Redesigning an antibody Fv against an archaeal YhbY family RNA-binding protein

Target: MENLRKRLNTSKPSVRIGKAGTDNIIEEIKRQLEDNGLIKIRVLKAARSERSTGEIAKEVADATNSEIIQIVGNSFGLLRRRRSLHTR

Starting antibody: VH: EVQLVESGGGLVKPGGSLKLSCAASGFTFSRYSMSWVRQTPEKRLEWVAMIGARSGTTYYPDSVKGRFTISRDNAKNTLYLQMSSLRSEDTAMYYCARIFYGLILNYWGQGTLVTVSA VL: DIQMTQSPASQSASLGESVTITCLASQTIDEELAWYQQKPGKSPQLLIYAADNLADGVPSRFSGSGSGTKFSFKISSLQAEDFVSYYCQQAEDDPLTFGGGTKLEIK

Structure prediction before any mutation:
Amino acid sequence: MENLRKRLNTSKPSVRIGKAGTDNIIEEIKRQLEDNGLIKIRVLKAARSERSTGEIAKEVADATNSEIIQIVGNSFGLLRRRRSLHTR
Amino acid sequence: EVQLVESGGGLVKPGGSLKLSCAASGFTFSRYSMSWVRQTPEKRLEWVAMIGARSGTTYYPDSVKGRFTISRDNAKNTLYLQMSSLRSEDTAMYYCARIFYGLILNYWGQGTLVTVSA
Amino acid sequence: DIQMTQSPASQSASLGESVTITCLASQTIDEELAWYQQKPGKSPQLLIYAADNLADGVPSRFSGSGSGTKFSFKISSLQAEDFVSYYCQQAEDDPLTFGGGTKLEIK
């Protein structure tokens, strides 16, 4: 967990959410999560007038079935959920 | 191939109205937020309107708020701009544009000219 | 509103040279700046987004840099087709605003 947060703190955002909201980016986020496992998303000022970064992060995490690692300022990190393996 | 084709421009007197159309093809129109941007005779670019893909939420700068209405018909793959109370400063080439993500415009149409003159 | 001040308004250069265009924002926009190319009689085309990311299909002689309030756009090894107009756009806050443009002319 701390190692993931350190990686997010030093990385550049790979996705931005603006005034248009999340309408056209959900599939792009899913694809990047499959490719990279961990991504950083920046919420632009134009998107925050009606909803907080936290509210947007929850909506996106739910829509992409991913886990929020942290919310810092106007950015948040998403982690791909691993498929469950049935162990005995 | 992504195509955006504007129409409906023309010559109109101050106080008049026009409705612009933008026919979209080559992509899933209903998944993309869309914008109108105009270019004045002085070549300045000005954002005019934005509409969300699913929600249909609309946004305008103060310079056109109350006079212009953006709308879309996802069944017809068409974006509209209803302009009313037109002024001489509304004279411009009007472009339809597709929003990439955030507020970036990755495809633009060829434009339709609106001239507001007495 | 965030004002974008683009300079120079016009620039002359020769084939093979490099040029740099600057945009200043009236307040911080972090990295949220795009650059567009507009050929005569055509609509603008996206070249660069988020200050330094090349759009798909854009030649590597185009580059961008900057953050906060000052941004630069550079064309290395100028080709004949590069002598057209360029615009910056801030994408941080509404209303979306553009720089005044730079017309690049061949000497």

The site combines strands (Val15, Arg16, Arg42), a helix (Lys45, Ala46) and loops (including Lys12, Lys19, Ala20, Asp23, Asn24). Antibody residues are marked VH or VL and numbered sequentially along each chain; unmarked residues are the target's. Nothing here is measured: structures and effects on binding are all computed. Each variant is built on and compared with the reference, the best design so far.

1. Q: Is predicted binding enhanced by VH alanine 53 to leucine with VH arginine 54 to methionine? A: No, it is essentially unaltered. Both original CDR-H2 residues rest against Asp23, with the arginine forming a salt bridge. Methionine makes no lasting contact, while leucine meets Asn24, perhaps compensating. The reference stands.

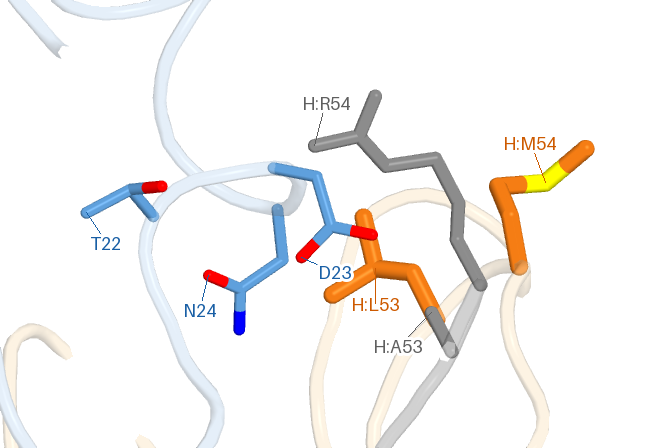
VH Leu53 and Met54 near Asp23 and Asn24, with old side chains gray, new ones orange and target residues blue. Here and below, any dashes link polar atoms that lie close in one sampled model; the text follows the consensus of the predictions, so the two can differ.

2. Q: What's the likely effect of VH arginine 54 to serine with VL aspartate 93 to arginine? A: Likely a loss in binding. The originals pair with Asp23 and Lys45 respectively, and the variant cannot be placed reliably on the target. A positive charge facing Lys45 may be repelled.

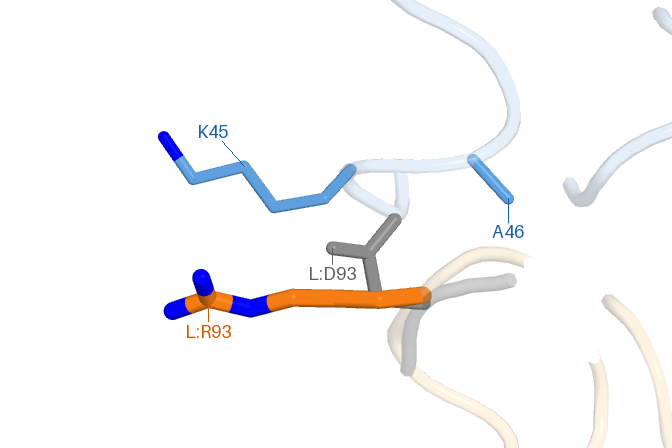
VL aspartate 93 to arginine, beside Lys45 and Ala46.

3. Q: Does VH serine 33 to leucine with VH phenylalanine 100 to leucine impair binding? A: Yes, the model predicts impairment. Both originals only graze Asn24, the serine also Ala20. Such faint contacts do not explain the loss, and the variant's position is uncertain.

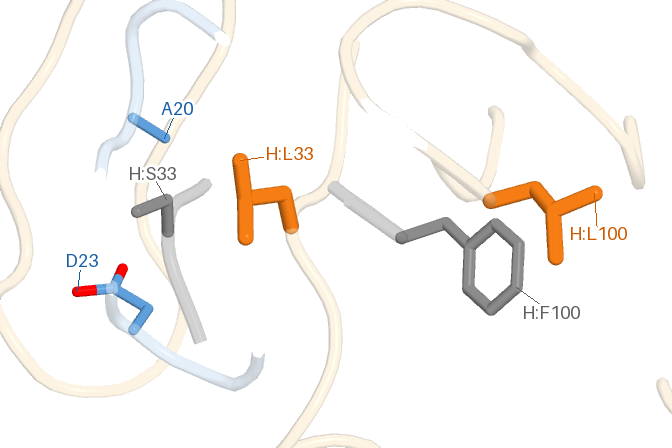
VH Leu33 and Leu100, with Ala20 and Asp23.

4. Q: Does VL glutamate 92 to phenylalanine with VL aspartate 93 to threonine strengthen or weaken the modelled complex? A: It weakens it greatly. In CDR-L3, the glutamate pairs with Arg42 and hydrogen-bonds to the backbone of Lys45 and Ala46, while the aspartate pairs with Lys45. No dependable arrangement emerges, plausibly because two acids leave a positive patch.

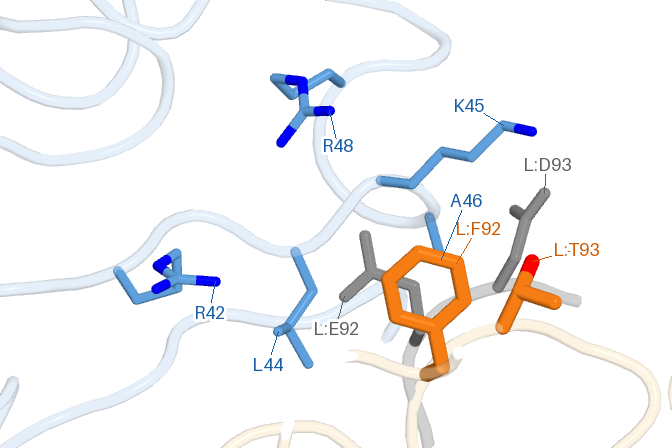
VL Phe92 and Thr93, near Arg42, Lys45 and Ala46.

5. Q: Can I order VH serine 33 to asparagine with VL aspartate 94 to tyrosine without worrying about losing binding? A: By prediction, yes: binding should hold steady. Asparagine sits more firmly against Ala20. Tyrosine gives up the salt bridge to Lys19 but lies against it and Ala46, and VL Asp93 loses its bridge to Lys45. New packing may offset these losses; the reference stays.

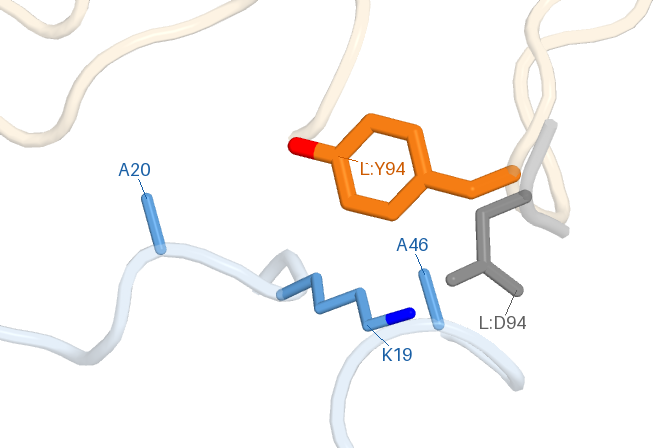
VL aspartate 94 to tyrosine, beside Lys19 and Ala46.

6. Q: Is predicted binding enhanced by VH leucine 103 to aspartate with VL glutamate 32 to phenylalanine? A: No, it is sharply diminished, with no trustworthy placement. The leucine only brushes Lys19, Leu44 and Ala46, whereas the CDR-L1 glutamate touches Leu44 and bridges Arg16 and Arg42. Phenylalanine cannot balance those charges, making it the likelier cause.

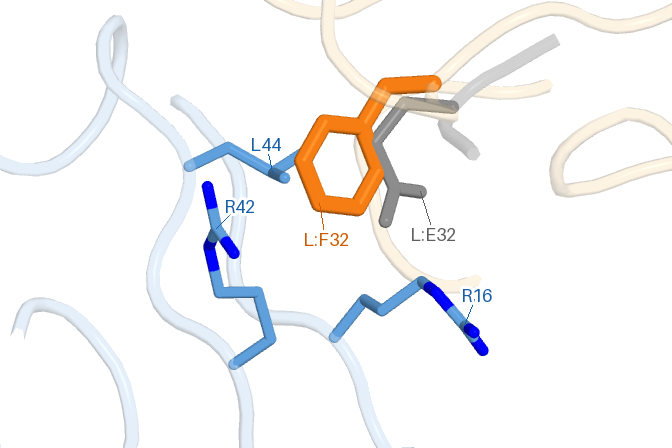
VL glutamate 32 to phenylalanine, among Arg16, Arg42 and Leu44.

7. Q: What's the likely effect of VL glutamate 32 to aspartate with VL aspartate 94 to asparagine? A: Likely a large loss in binding. The variant's position is unresolved. Aspartate keeps the charge but may be too short to reach both Arg16 and Arg42; asparagine also removes the charge facing Lys19.

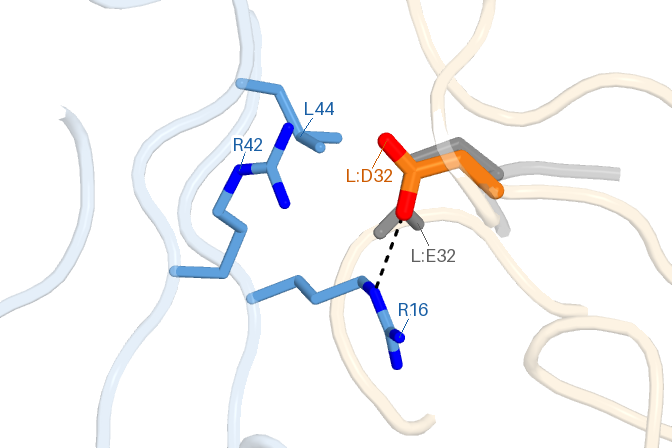
VL glutamate 32 to aspartate, with Arg16, Arg42 and Leu44.

8. Q: Does VH phenylalanine 100 to tyrosine with VH tyrosine 101 to glutamine impair binding? A: No, it improves predicted binding, and both substitutions enter the reference. VH Tyr100 has no persistent target contact. Where VH Tyr101 leaned on Val15 and Arg16, glutamine keeps Val15 and hydrogen-bonds to the Arg16 backbone, as VH Gly102 now does too. CDR-H3 probably benefits from satisfying this strand's exposed polar groups.

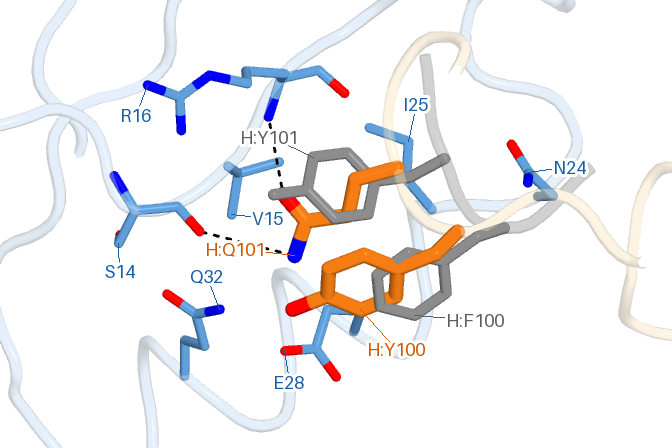
VH Tyr100 and Gln101, with Val15, Arg16 and Asn24.

9. Q: Does VL aspartate 93 to glutamate with VL aspartate 94 to asparagine strengthen or weaken the modelled complex? A: It weakens it severely, leaving no credible arrangement. The aspartates pair with Lys45 and Lys19. Variant 5 tolerates losing both bridges, so these contacts alone do not explain the drop. The asparagine, shared with variant 7, is a suspect.

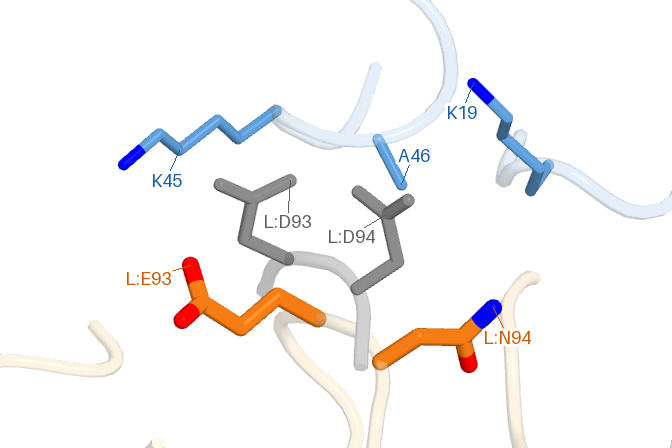
VL Glu93 and Asn94, near Lys19 and Lys45.

10. Q: Can I order VH serine 33 to asparagine with VL glutamate 92 to tryptophan without worrying about losing binding? A: No, predicted binding drops steeply. Asparagine adds a hydrogen bond to Asn24. Tryptophan lies against Leu44 and Lys45 but forfeits the Arg42 salt bridge and the backbone bonds to Lys45 and Ala46. Since variant 5 tolerates the asparagine, losing the glutamate probably does the damage.

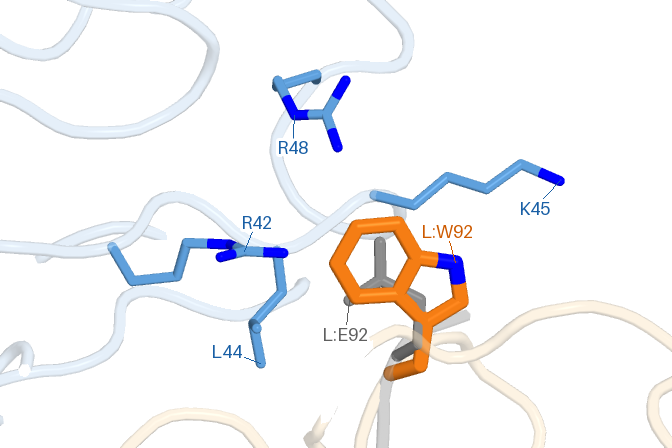
VL glutamate 92 to tryptophan, beside Arg42, Leu44 and Lys45.

11. Q: Is predicted binding enhanced by VH leucine 103 to aspartate with VL aspartate 94 to serine? A: Yes, greatly, and this becomes the reference. Unlike the loosely placed leucine, aspartate nestles against Gly18 and Lys19 and hydrogen-bonds to the backbone of Lys19 and Ala20, whose NH groups should suit a carboxylate. VL Ala50 also meets Arg16. These gains apparently outweigh the serine's lost bridge to Lys19 and the hydrogen bonds lost from VH Tyr59 and VL Glu92. In hindsight, variant 6 probably suffers from its phenylalanine.

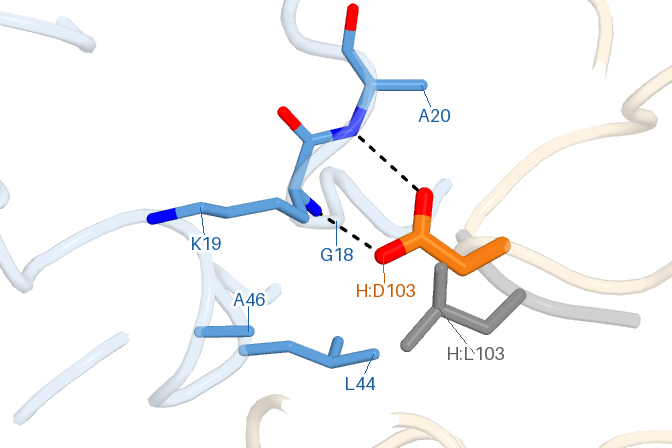
VH leucine 103 to aspartate, beside Gly18, Lys19 and Ala20.

12. Q: What's the likely effect of VH methionine 50 to leucine with VH tyrosine 59 to lysine? A: Likely a loss in binding. Leucine retains the contacts with Lys19 and Ala20, and lysine still touches Lys19 while adding a salt bridge to Glu50. However, VH Ile99 loses its backbone bond to Asn24, and a positive charge beside Lys19 may be costly.

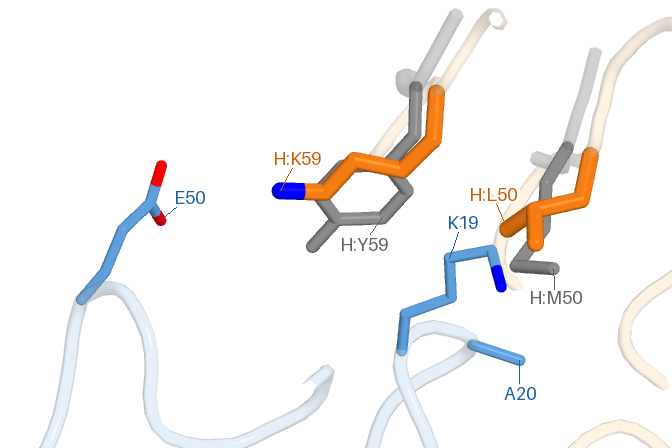
VH Leu50 and Lys59, with Lys19, Ala20 and Glu50.

13. Q: Does VH serine 33 to lysine with VL aspartate 30 to glycine impair binding? A: Yes, predicted binding is impaired. Lysine bonds to the backbone of Lys19 where serine bonded to that of Ala20. VH Asp103 loses its Ala20 bond and VH Ile99 its hold on Ala20 and Asn24, suggesting crowding. Glycine also abandons the packing and salt bridge with Arg42.

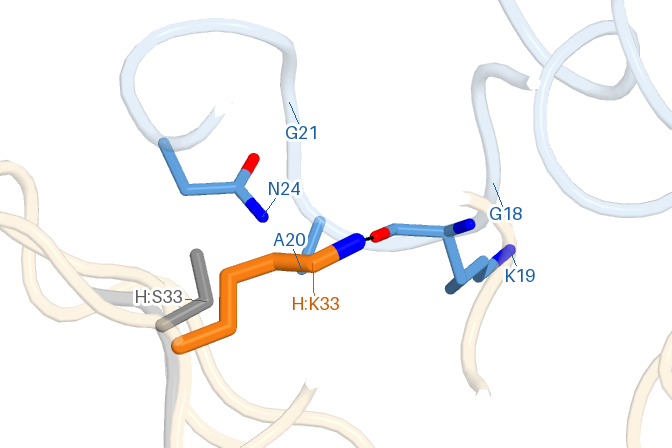
VH serine 33 to lysine, near Lys19, Ala20 and Asn24.

14. Q: Does VH arginine 54 to glycine with VH glycine 102 to lysine strengthen or weaken the modelled complex? A: It weakens it greatly, and the placement becomes unreliable. The side chain paired with Asp23 is gone, and a long, positive one replaces the glycine bonded to the Arg16 backbone. Bulk and repulsion there are plausible causes, though neither substitution is tried alone.

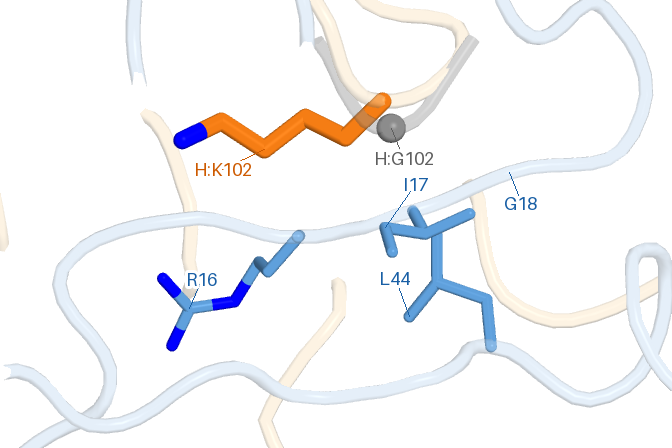
VH glycine 102 to lysine, near Arg16, Gly18 and Leu44.

15. Q: Can I order VH arginine 31 to serine with VH serine 33 to alanine without worrying about losing binding? A: Yes, predicted binding should hold steady, and the reference is kept. The CDR-H1 arginine only skims Asp23, Asn24 and Glu27. Alanine drops the hydrogen bond to Ala20 and VH Tyr100 loses one to Asn24, but VL Glu92 gains a bridge to Arg48, possibly evening things out.

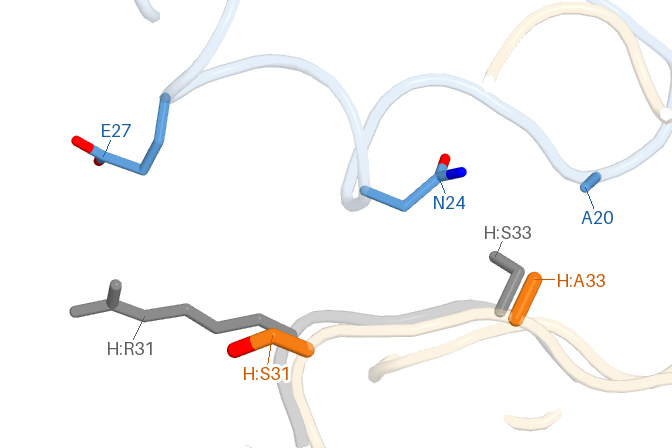
VH Ser31 and Ala33, with Ala20, Asn24 and Glu27.

16. Q: Is predicted binding enhanced by VH glycine 52 to leucine with VL aspartate 30 to glutamate? A: Yes, and both are carried forward. Leucine covers Ala20, which glycine hardly reached, while glutamate stays against Arg42 without the salt bridge. VH Ser33 now presses on Ala20, VH Tyr32 meets Asn24, and VH Tyr59 hydrogen-bonds to Glu50. A snugger fit around this loop may explain the gain.

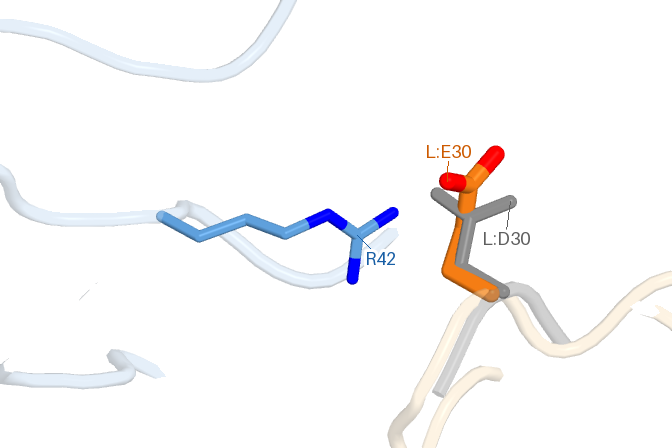
VL aspartate 30 to glutamate, beside Arg42.

Variant 16 is the best overall, with a confidently modelled interface and far better predicted binding than the start. It carries VH Leu52, Tyr100, Gln101 and Asp103, and VL Glu30 and Ser94.

Final antibody: VH: EVQLVESGGGLVKPGGSLKLSCAASGFTFSRYSMSWVRQTPEKRLEWVAMILARSGTTYYPDSVKGRFTISRDNAKNTLYLQMSSLRSEDTAMYYCARIYQGDILNYWGQGTLVTVSA VL: DIQMTQSPASQSASLGESVTITCLASQTIEEELAWYQQKPGKSPQLLIYAADNLADGVPSRFSGSGSGTKFSFKISSLQAEDFVSYYCQQAEDSPLTFGGGTKLEIK

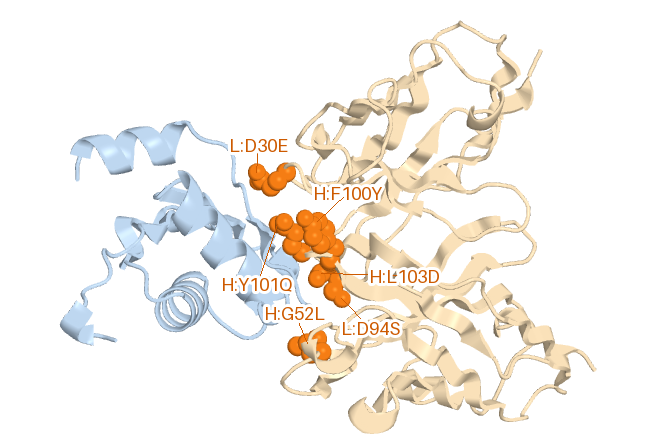
The final complex, with the target pale blue, the antibody pale orange and substituted side chains as orange spheres.

What does this target want? The predictions favor acids facing its positive patch, especially glutamates at VL 32 (Arg16, Arg42) and VL 92 (Arg42), supported by VL Asp93 (Lys45). They favor hydrogen bonds from CDR-H3 to the target's backbone: VH Gln101 and Gly102 at Arg16, and VH Asp103 at Lys19 and Ala20. Around Ala20, they favor hydrophobic cover from VH Met50 and Leu52, with a modest side chain at VH 33. Not every salt bridge appears necessary, as VH Met54 and VL Ser94 suggest.

They disfavor aromatics at VL 32 or 92, a shortened acid at VL 32, asparagine at VL 94, and new positive charges near Arg16, Lys19 or Lys45. Because every variant carries two substitutions, each single-position preference remains an inference.